The target is a GAF domain-containing protein, and the starting design is a 94-residue minibinder with three helices.

Target sequence: MTDKLTNLSNAASLLWHALHSLAAPSNAVNWAGFYVLDPLAPGQLILGPFQGKVACQTIRFGRGVCGAAAATAETQLVRDVDAFPGHIACDGDSKSEIVVPIVAQGGKVVAIIDIDCAVLDGFDEVDQQWLEKLAALLAEGCDW

Starting design: SPEEARKARIRGQIKGFLDGIDALIAEMRRILNNPNMTPQDKLKAGQQLLIAVLIKAAMAAKLQKEIGEDQNETIRKAEEAENILEQIKELVRQ

Co-folded model of the target and the binder:
């Protein structure tokens, strides 16, 4: 096990710079980072390491795209956030989003990867496949 | 051709990131190969190496979709790094 703060901070920075080195739509990513289980509040995530503008500090399980990923333990690949039922906008510039749960041993969601894009269809199945591999690596490697 | 010009522009745009991430990967490999580093230091470097290689592989997959280049070597290196990390985890447990 290695330190999750360091791993998540480096992963957020690498994701941000990788996406911004690519052409559209990836260079329109406006937030990339993590929410982690809030140690003080069950059923809630709290803001972890990230790149981008100031974001929501907390996410309740089941609420919004991030909360849906946490509650279902399934990736949420959202072409258009305005069409997502119950979408909660932390940043009004976001148009599309992918949220990938980090699921520890035993099936517990300990964190989420959240990436927002300022244009529609910012993410596809290729993004989902590799972000799910990253989530699995972080689930095993971090000191949750 | 217009298609080859588009591909060349994409490759040029990502060069700075590739140089940076490859330098990070090389530094982590130097730590893994340094006999004076503790097993825990090597575990930290191995974890960072695998994160970097996976993100590079994710970029390669996106580029393969965008410009049709074969990225199998980058993907294979991600699998190799995962195996190396498992070996380091076992050594730390001993």
């Amino acid at each position: 096990m290695t330190d999750k703060l360091t791993n998540l901070s480096n992963a957020a920075s690498l994701l941000w710079h990788a996406l911004h080195s690519l052409a559209a739509p990836s260079n329109a990513v406006n937030w990339a980072g993590f929410y982690v289980l809030d140690p003080l509040a069950p059923g809630q995530l709290i803001l972890g390491p990230f790149q981008g503008k100031v974001a929501c500090q907390t996410i309740r399980f089941g609420r919004g795209v991030c909360g849906a990923a946490a509650a279902t333990a399934e990736t949420q690949l959202v072409r258009d956030v305005d069409a997502f039922p119950g979408h909660i906008a932390c940043d009004g510039d976001s148009k599309s989003e992918i949220v990938v749960p980090i699921v520890a041993q035993g099936g517990k969601v300990v964190a989420i990867i959240d990436i927002d894009c300022a244009v529609l269809d910012g993410f596809d199945e290729v993004d989902q496949q590799w972000l799910e591999k990253l989530a699995a690596l972080l689930a095993e490697g971090c000191d949750w | 051709s217009p298609e080859e010009a588009r591909k060349a522009r994409i490759r040029g745009q990502i060069k700075g990131f590739l140089d940076g991430i490859d330098a990070l990967i090389a530094e982590m490999r130097r730590i893994l190969n340094n006999p004076n580093m503790t097993p825990q230091d090597k575990l930290k470097a191995g974890q960072q190496l695998l994160i970097a290689v996976l993100i590079k592989a994710a970029m390669a997959a996106k580029l393969q979709k965008e410009i049709g280049e074969d990225q199998n070597e980058t993907i294979r290196k991600a699998e190799e790094a995962e195996n190396i990390l498992e070996q380091i985890k076992e050594l730390v447990r001993q």

All structures here are computed, so every effect on binding is a prediction and not a measurement.

The binder's second helix supplies most of the interface. Its Ile51, Leu54 and Ile55 lie on a hydrophobic surface that includes target Ala11, Leu14, Leu15, Leu137 and Leu138, while its Ala57, Ala58 and Ala61 meet target Trp130. Binder Lys62 and Lys65 form salt bridges with target Asp127 and Asp124, and the other helices flank this strip. This design is the initial reference, and each candidate is made from and compared with the reference of the moment.

## Candidate 1

Ala61Ser/Ile75Ala is predicted to be very harmful. Both original residues contact target Trp130, and the candidate has no reliable binding pose. Adding a hydroxyl and shortening a hydrophobic side chain may leave the indole poorly covered, though the effects cannot be separated.

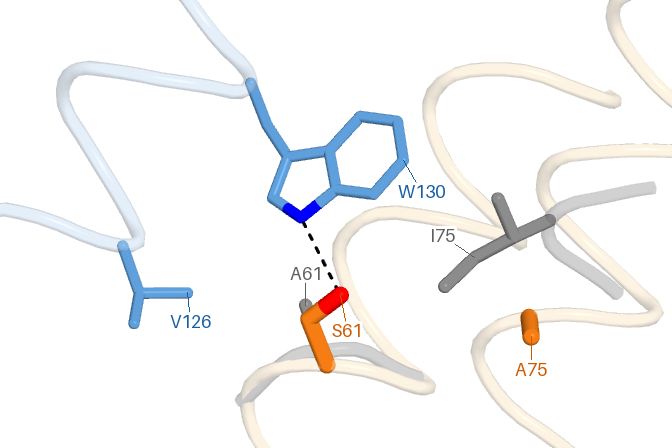
Ala61Ser/Ile75Ala near target Val126 and Trp130, with old side chains in gray, new ones in orange and target residues in blue. Throughout, dashed lines are the polar contacts of just the one model drawn; the description keeps to bonds found in a majority of the models.

## Candidate 2

Gln13Ser/Gln47Trp/Leu54Asn/Ile55Leu is predicted to be harmful. Binder Ser13 gains a hydrogen bond to the backbone of target Ser21, and Trp47 adds target Leu137 and Glu140 to its contacts. However, Asn54 loses target Trp130, Leu55 trades target Leu15 for Trp130, and binder Ile51 loses target Asn7, Ala11 and Leu137. Looser central packing plausibly outweighs the gains at the edges.

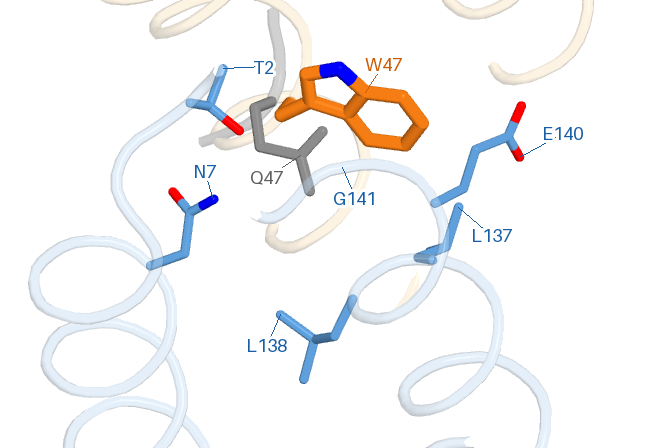
Gln47Trp beside target Thr2, Leu137, Glu140 and Gly141.

## Candidate 3

The prediction for Leu50Ile/Ile51Leu is strongly harmful. In the reference, both positions touch target Leu137, and Ile51 also reaches target Asn7, Ala11 and Leu138. The candidate cannot be placed with confidence. Since the swap only moves side-chain branches, shape may matter here as well as hydrophobicity.

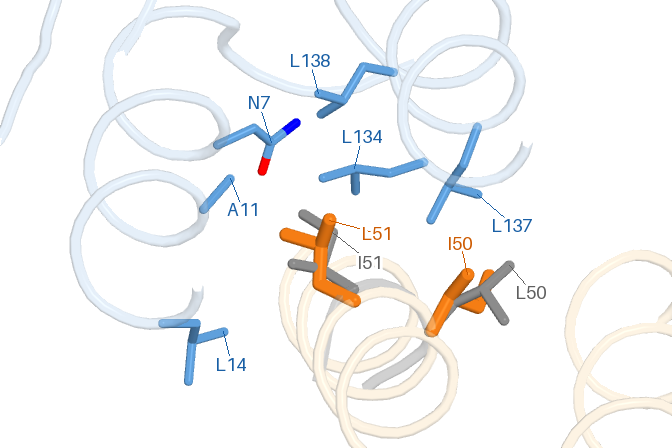
Leu50Ile/Ile51Leu near target Asn7, Ala11, Leu137 and Leu138.

## Candidate 4

Gln13Leu/Gln47Arg/Gln48Asn/Lys62Leu is predicted to be very harmful. The mutations shorten binder Gln48, which hydrogen-bonds to target Asn7 and Asn10, and remove the charge that pairs with target Asp127. No dependable pose emerges to show which change matters.

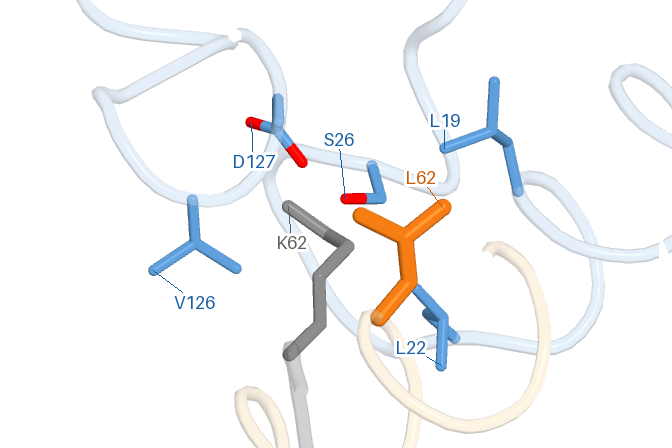
Lys62Leu near target Leu22, Ser26 and Asp127.

## Candidate 5

Thr38Ser/Asn72Asp is predicted to be harmless but brings no gain. Neither the loop position nor the third-helix position holds a steady target contact before or after mutation. The reference is retained.

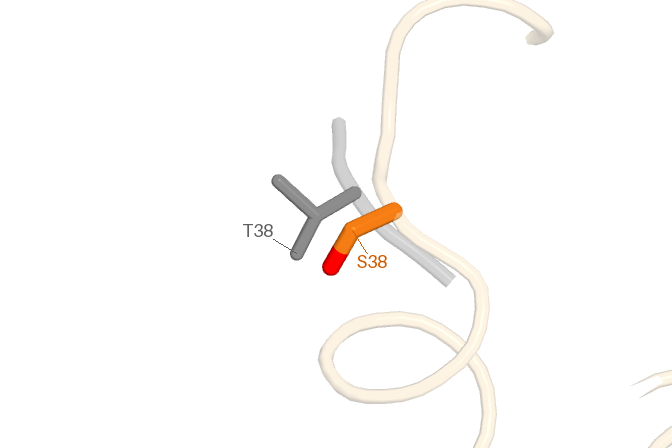
Thr38Ser, with no target residue close enough to draw.

## Candidate 6

A harmful effect is predicted for Gln13Lys/Ile14Phe/Phe17Arg/Leu63Arg. Binder Phe14 shifts from target Ser21 to Leu22, and Arg17 touches Ser21 in place of target His17 and Ala18. Lys13 and Arg63 find no steady partner, and binder Ile75 loses target Trp130. Replacing an aromatic ring with a charge beside a nonpolar patch may contribute.

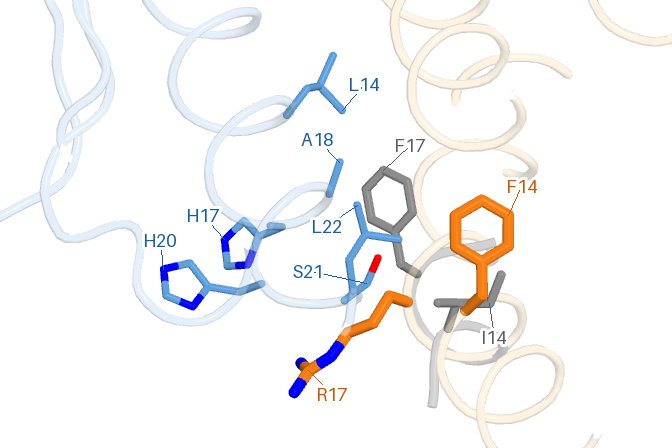
Ile14Phe/Phe17Arg near target His17, Ala18, Ser21 and Leu22.

## Candidate 7

Met59Ile/Lys89Tyr is predicted to be neutral, and the reference stands. Binder Ile59 keeps the methionine's contacts with target Ala18 and Leu22. Tyr89 gives up the salt bridge to target Glu140 and only grazes target Gly141, suggesting that this outlying charge pair is dispensable.

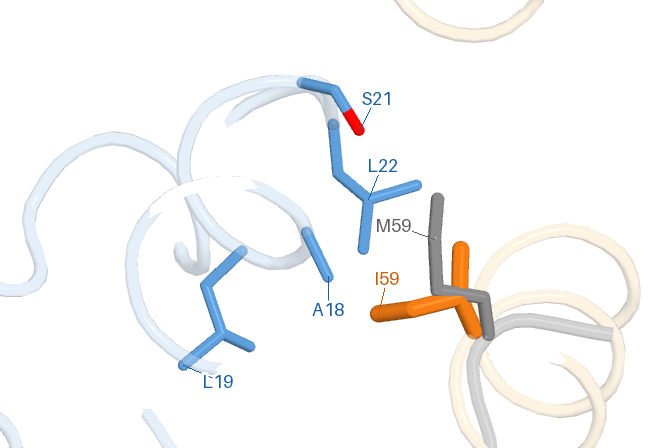
Met59Ile beside target Ala18, Leu19 and Leu22.

## Candidate 8

Gln47His/Ile55Leu is predicted to be severely harmful. Binder Gln47 originally touches target Thr2 and Gly141, and Ile55 rests on target Leu14 and Leu15. The candidate's placement is uncertain. Ile55Leu also appears in candidate 2, hinting that isoleucine fits better, but position 47 changes in both.

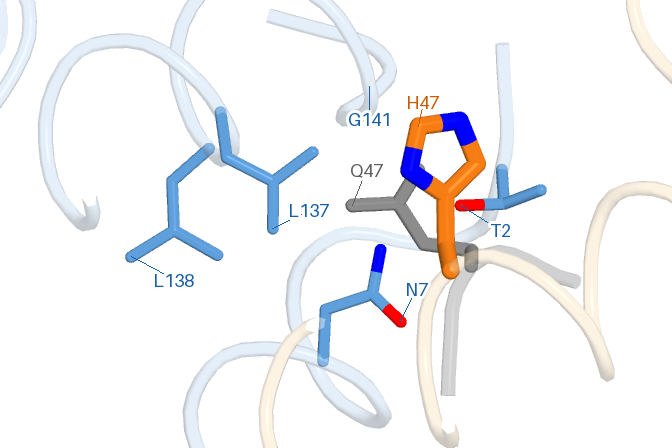
Gln47His near target Thr2, Asn7, Leu137 and Gly141.

## Candidate 9

Leu50Asn/Ala58Leu is predicted to be very helpful and becomes the reference. Binder Ala58 touches only target Trp130, whereas Leu58 also reaches target Val126 and Leu131. Asn50 retains target Leu137. Binder Ile55 gains target Ala11 and Leu134, and Gln47 gains a hydrogen bond to target Asn7. Filling hydrophobic space beside the tryptophan is the likeliest explanation, although neither mutation is tested alone.

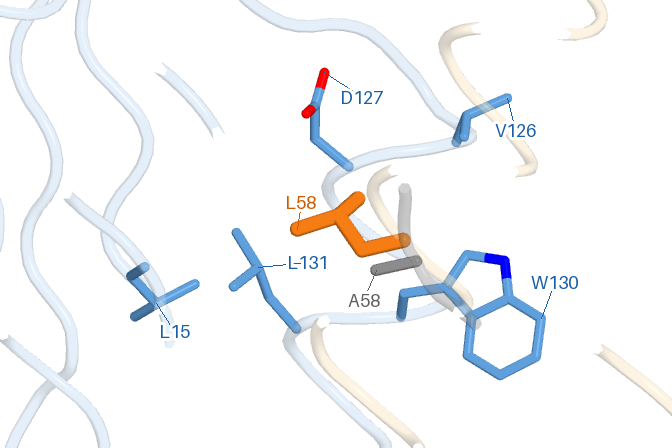
Ala58Leu among target Val126, Trp130 and Leu131.

## Candidate 10

Ser1Gly/Gln47Val/Asn50Met/Leu54Tyr is predicted to be helpful and is carried forward as the reference. Binder Tyr54 covers the same target residues as leucine (Trp130, Lys133, Leu134 and Leu137) with a broader side chain, and Met50 restores nonpolar contact with Leu137. Val47 loses the glutamine's hydrogen bonds, and Gly1 has no steady contact. Binder Ala78 now meets Trp130, and Glu82 forms a salt bridge with Lys133. Better coverage of this target helix may explain the combined gain.

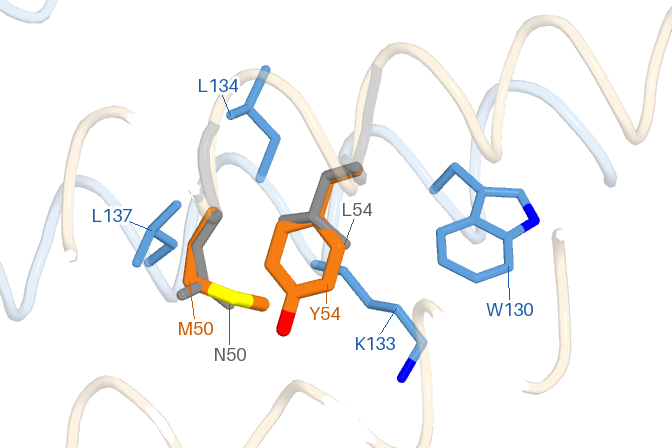
Asn50Met/Leu54Tyr against target Trp130, Lys133, Leu134 and Leu137.

## Candidate 11

For Gln40Asn/Tyr54Asp, the predicted effect is harmful. Binder Asn40 loses the hydrogen bond to the backbone of target Met1. Asp54 gains one to the backbone of target Leu134 but no longer touches target Trp130 or Leu137. As with Asn54, a short polar residue seems ill suited to this largely hydrophobic surface.

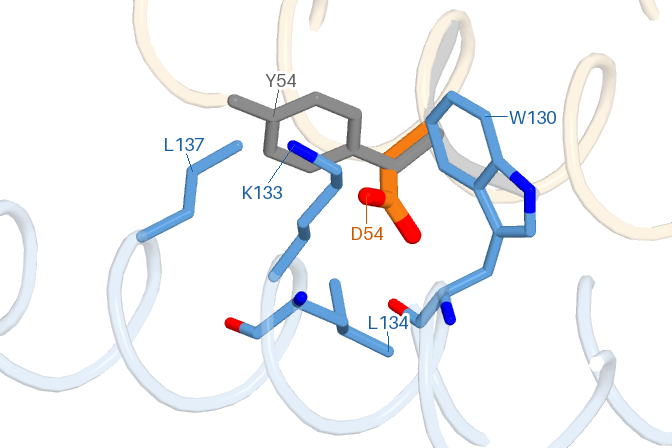
Tyr54Asp near target Trp130, Lys133, Leu134 and Leu137.

## Candidate 12

Leu24Phe/Lys62Leu is predicted to be harmless, without displacing the reference. Binder position 24 stays on the fringe of the interface. Leu62 loses the salt bridge to target Asp127 and the hydrogen bond to target Ser26, but keeps target Leu22 and adds Val126. Nonpolar contact may compensate, so the lysine appears replaceable in this background.

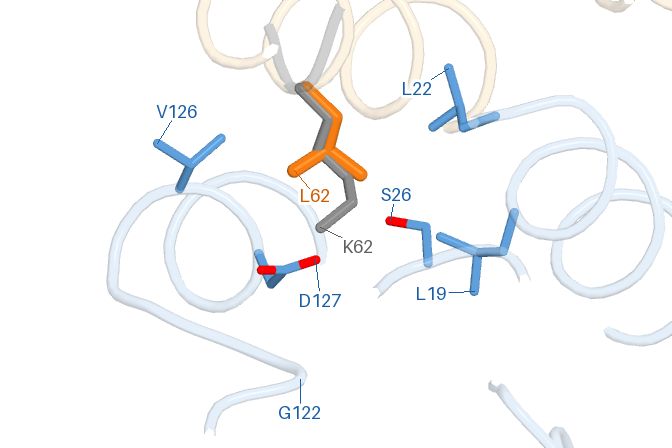
Lys62Leu near target Leu22, Ser26, Val126 and Asp127.

## Candidate 13

Ile14Thr/Phe17Tyr/Leu58Phe/Glu66Asp is predicted to be neutral and is not adopted. Binder Phe58 gives up target Val126 and reaches target Leu15 and Leu19, while Tyr17 adds a hydrogen bond to the backbone of target Leu14. Thr14 and Asp66 remain peripheral. Binder Tyr54 loses target Trp130, and Ile55 loses target Ala11 and Leu134, so the larger ring may fit at its neighbors' expense.

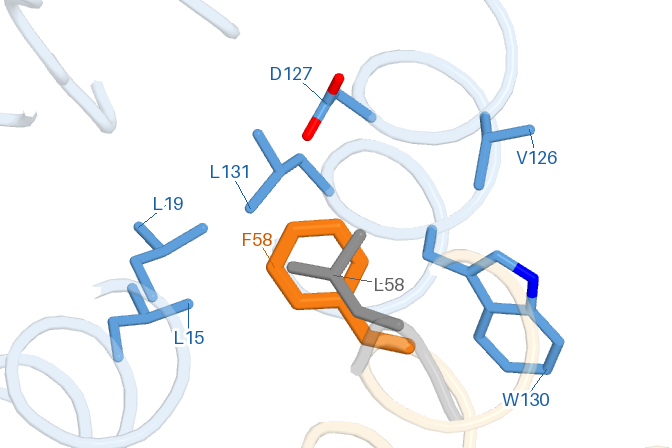
Leu58Phe among target Leu15, Leu19, Trp130 and Leu131.

## Candidate 14

Phe17Arg/Tyr54Asp/Leu58Glu/Leu63Tyr is predicted to be highly harmful. In the reference, binder Tyr54 and Leu58 both contact target Trp130, while Phe17 and Leu63 touch target Ala18 and Leu22, respectively. The candidate yields no trustworthy pose. Burying carboxylates there would probably be costly, especially with Glu58 near target Asp127.

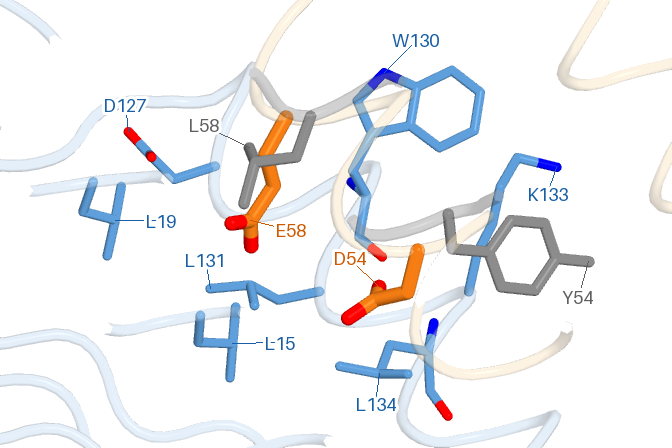
Tyr54Asp/Leu58Glu laid onto the reference pose, near target Asp127, Trp130, Leu131 and Leu134.

## Candidate 15

Ile14Ala/Phe17Tyr is predicted to make little difference, so the reference stays. Binder Ala14 keeps only faint contact with target Ser21. Tyr17 preserves the ring's contacts with target His17 and Ala18 and again hydrogen-bonds to the backbone of target Leu14. This edge appears tolerant of modest changes.

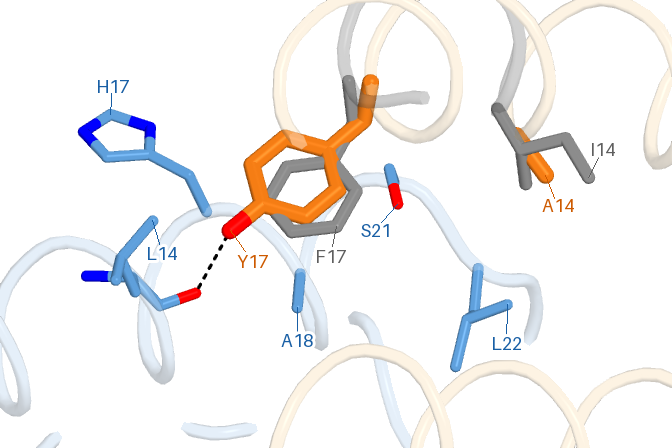
Ile14Ala/Phe17Tyr near target Leu14, His17, Ala18 and Ser21.

## Candidate 16

Lys56Asp/Lys89Ala is predicted to be helpful and becomes the reference. Neither new residue contacts the target steadily, and the salt bridge from binder Lys89 to target Glu140 disappears. Binder Met59 gains target Leu19, Ala61 gains target Trp130, and Phe17 moves from target His17 to Leu22. These shifts do not clearly explain the improvement.

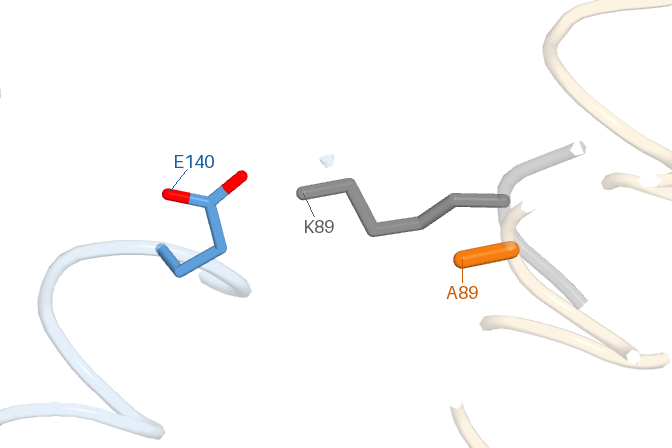
Lys89Ala near target Glu140.

## Final design and target preferences

Candidate 16 is the best design overall, with a confidently modeled interface and a large predicted improvement over the start. It carries Ser1Gly/Gln47Val/Leu50Met/Leu54Tyr/Lys56Asp/Ala58Leu/Lys89Ala.

Final sequence: GPEEARKARIRGQIKGFLDGIDALIAEMRRILNNPNMTPQDKLKAGVQLMIAVYIDALMAAKLQKEIGEDQNETIRKAEEAENILEQIAELVRQ

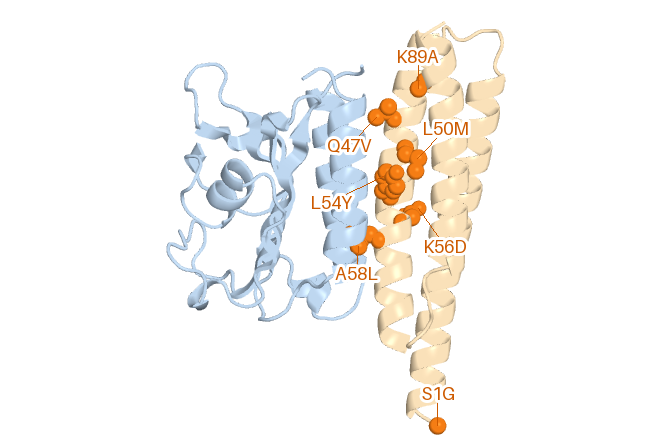
The final complex, with the target in pale blue, the binder in pale orange and side chains that differ from the start as orange spheres.

The predictions favor a continuous hydrophobic face on the binder's second helix, though every candidate combines mutations and single-position preferences remain inferences. Binder position 58 suits leucine, or possibly phenylalanine, beside target Trp130 and Leu131. Position 54 suits a large side chain such as tyrosine across target Trp130, Leu134 and Leu137. Isoleucine is favored at binder positions 51 and 55, over target Ala11, Leu14, Leu15 and Leu138, and methionine or isoleucine at 59, against target Ala18 and Leu22. Binder Ala57, Ala61, Ile75 and Ala78 complete the nonpolar cover of target Trp130.

The rim is more permissive. Binder position 17 accepts phenylalanine or tyrosine, and position 50 accommodates methionine or asparagine. Binder Lys62, Lys65 and Glu82 complement target Asp127, Asp124 and Lys133, although Lys62 appears replaceable and the bridge to target Glu140 unnecessary. The predictions argue against short polar residues at binder position 54, charge at 17 or 58, leucine at 51 or 55, and weakening the packing around target Trp130.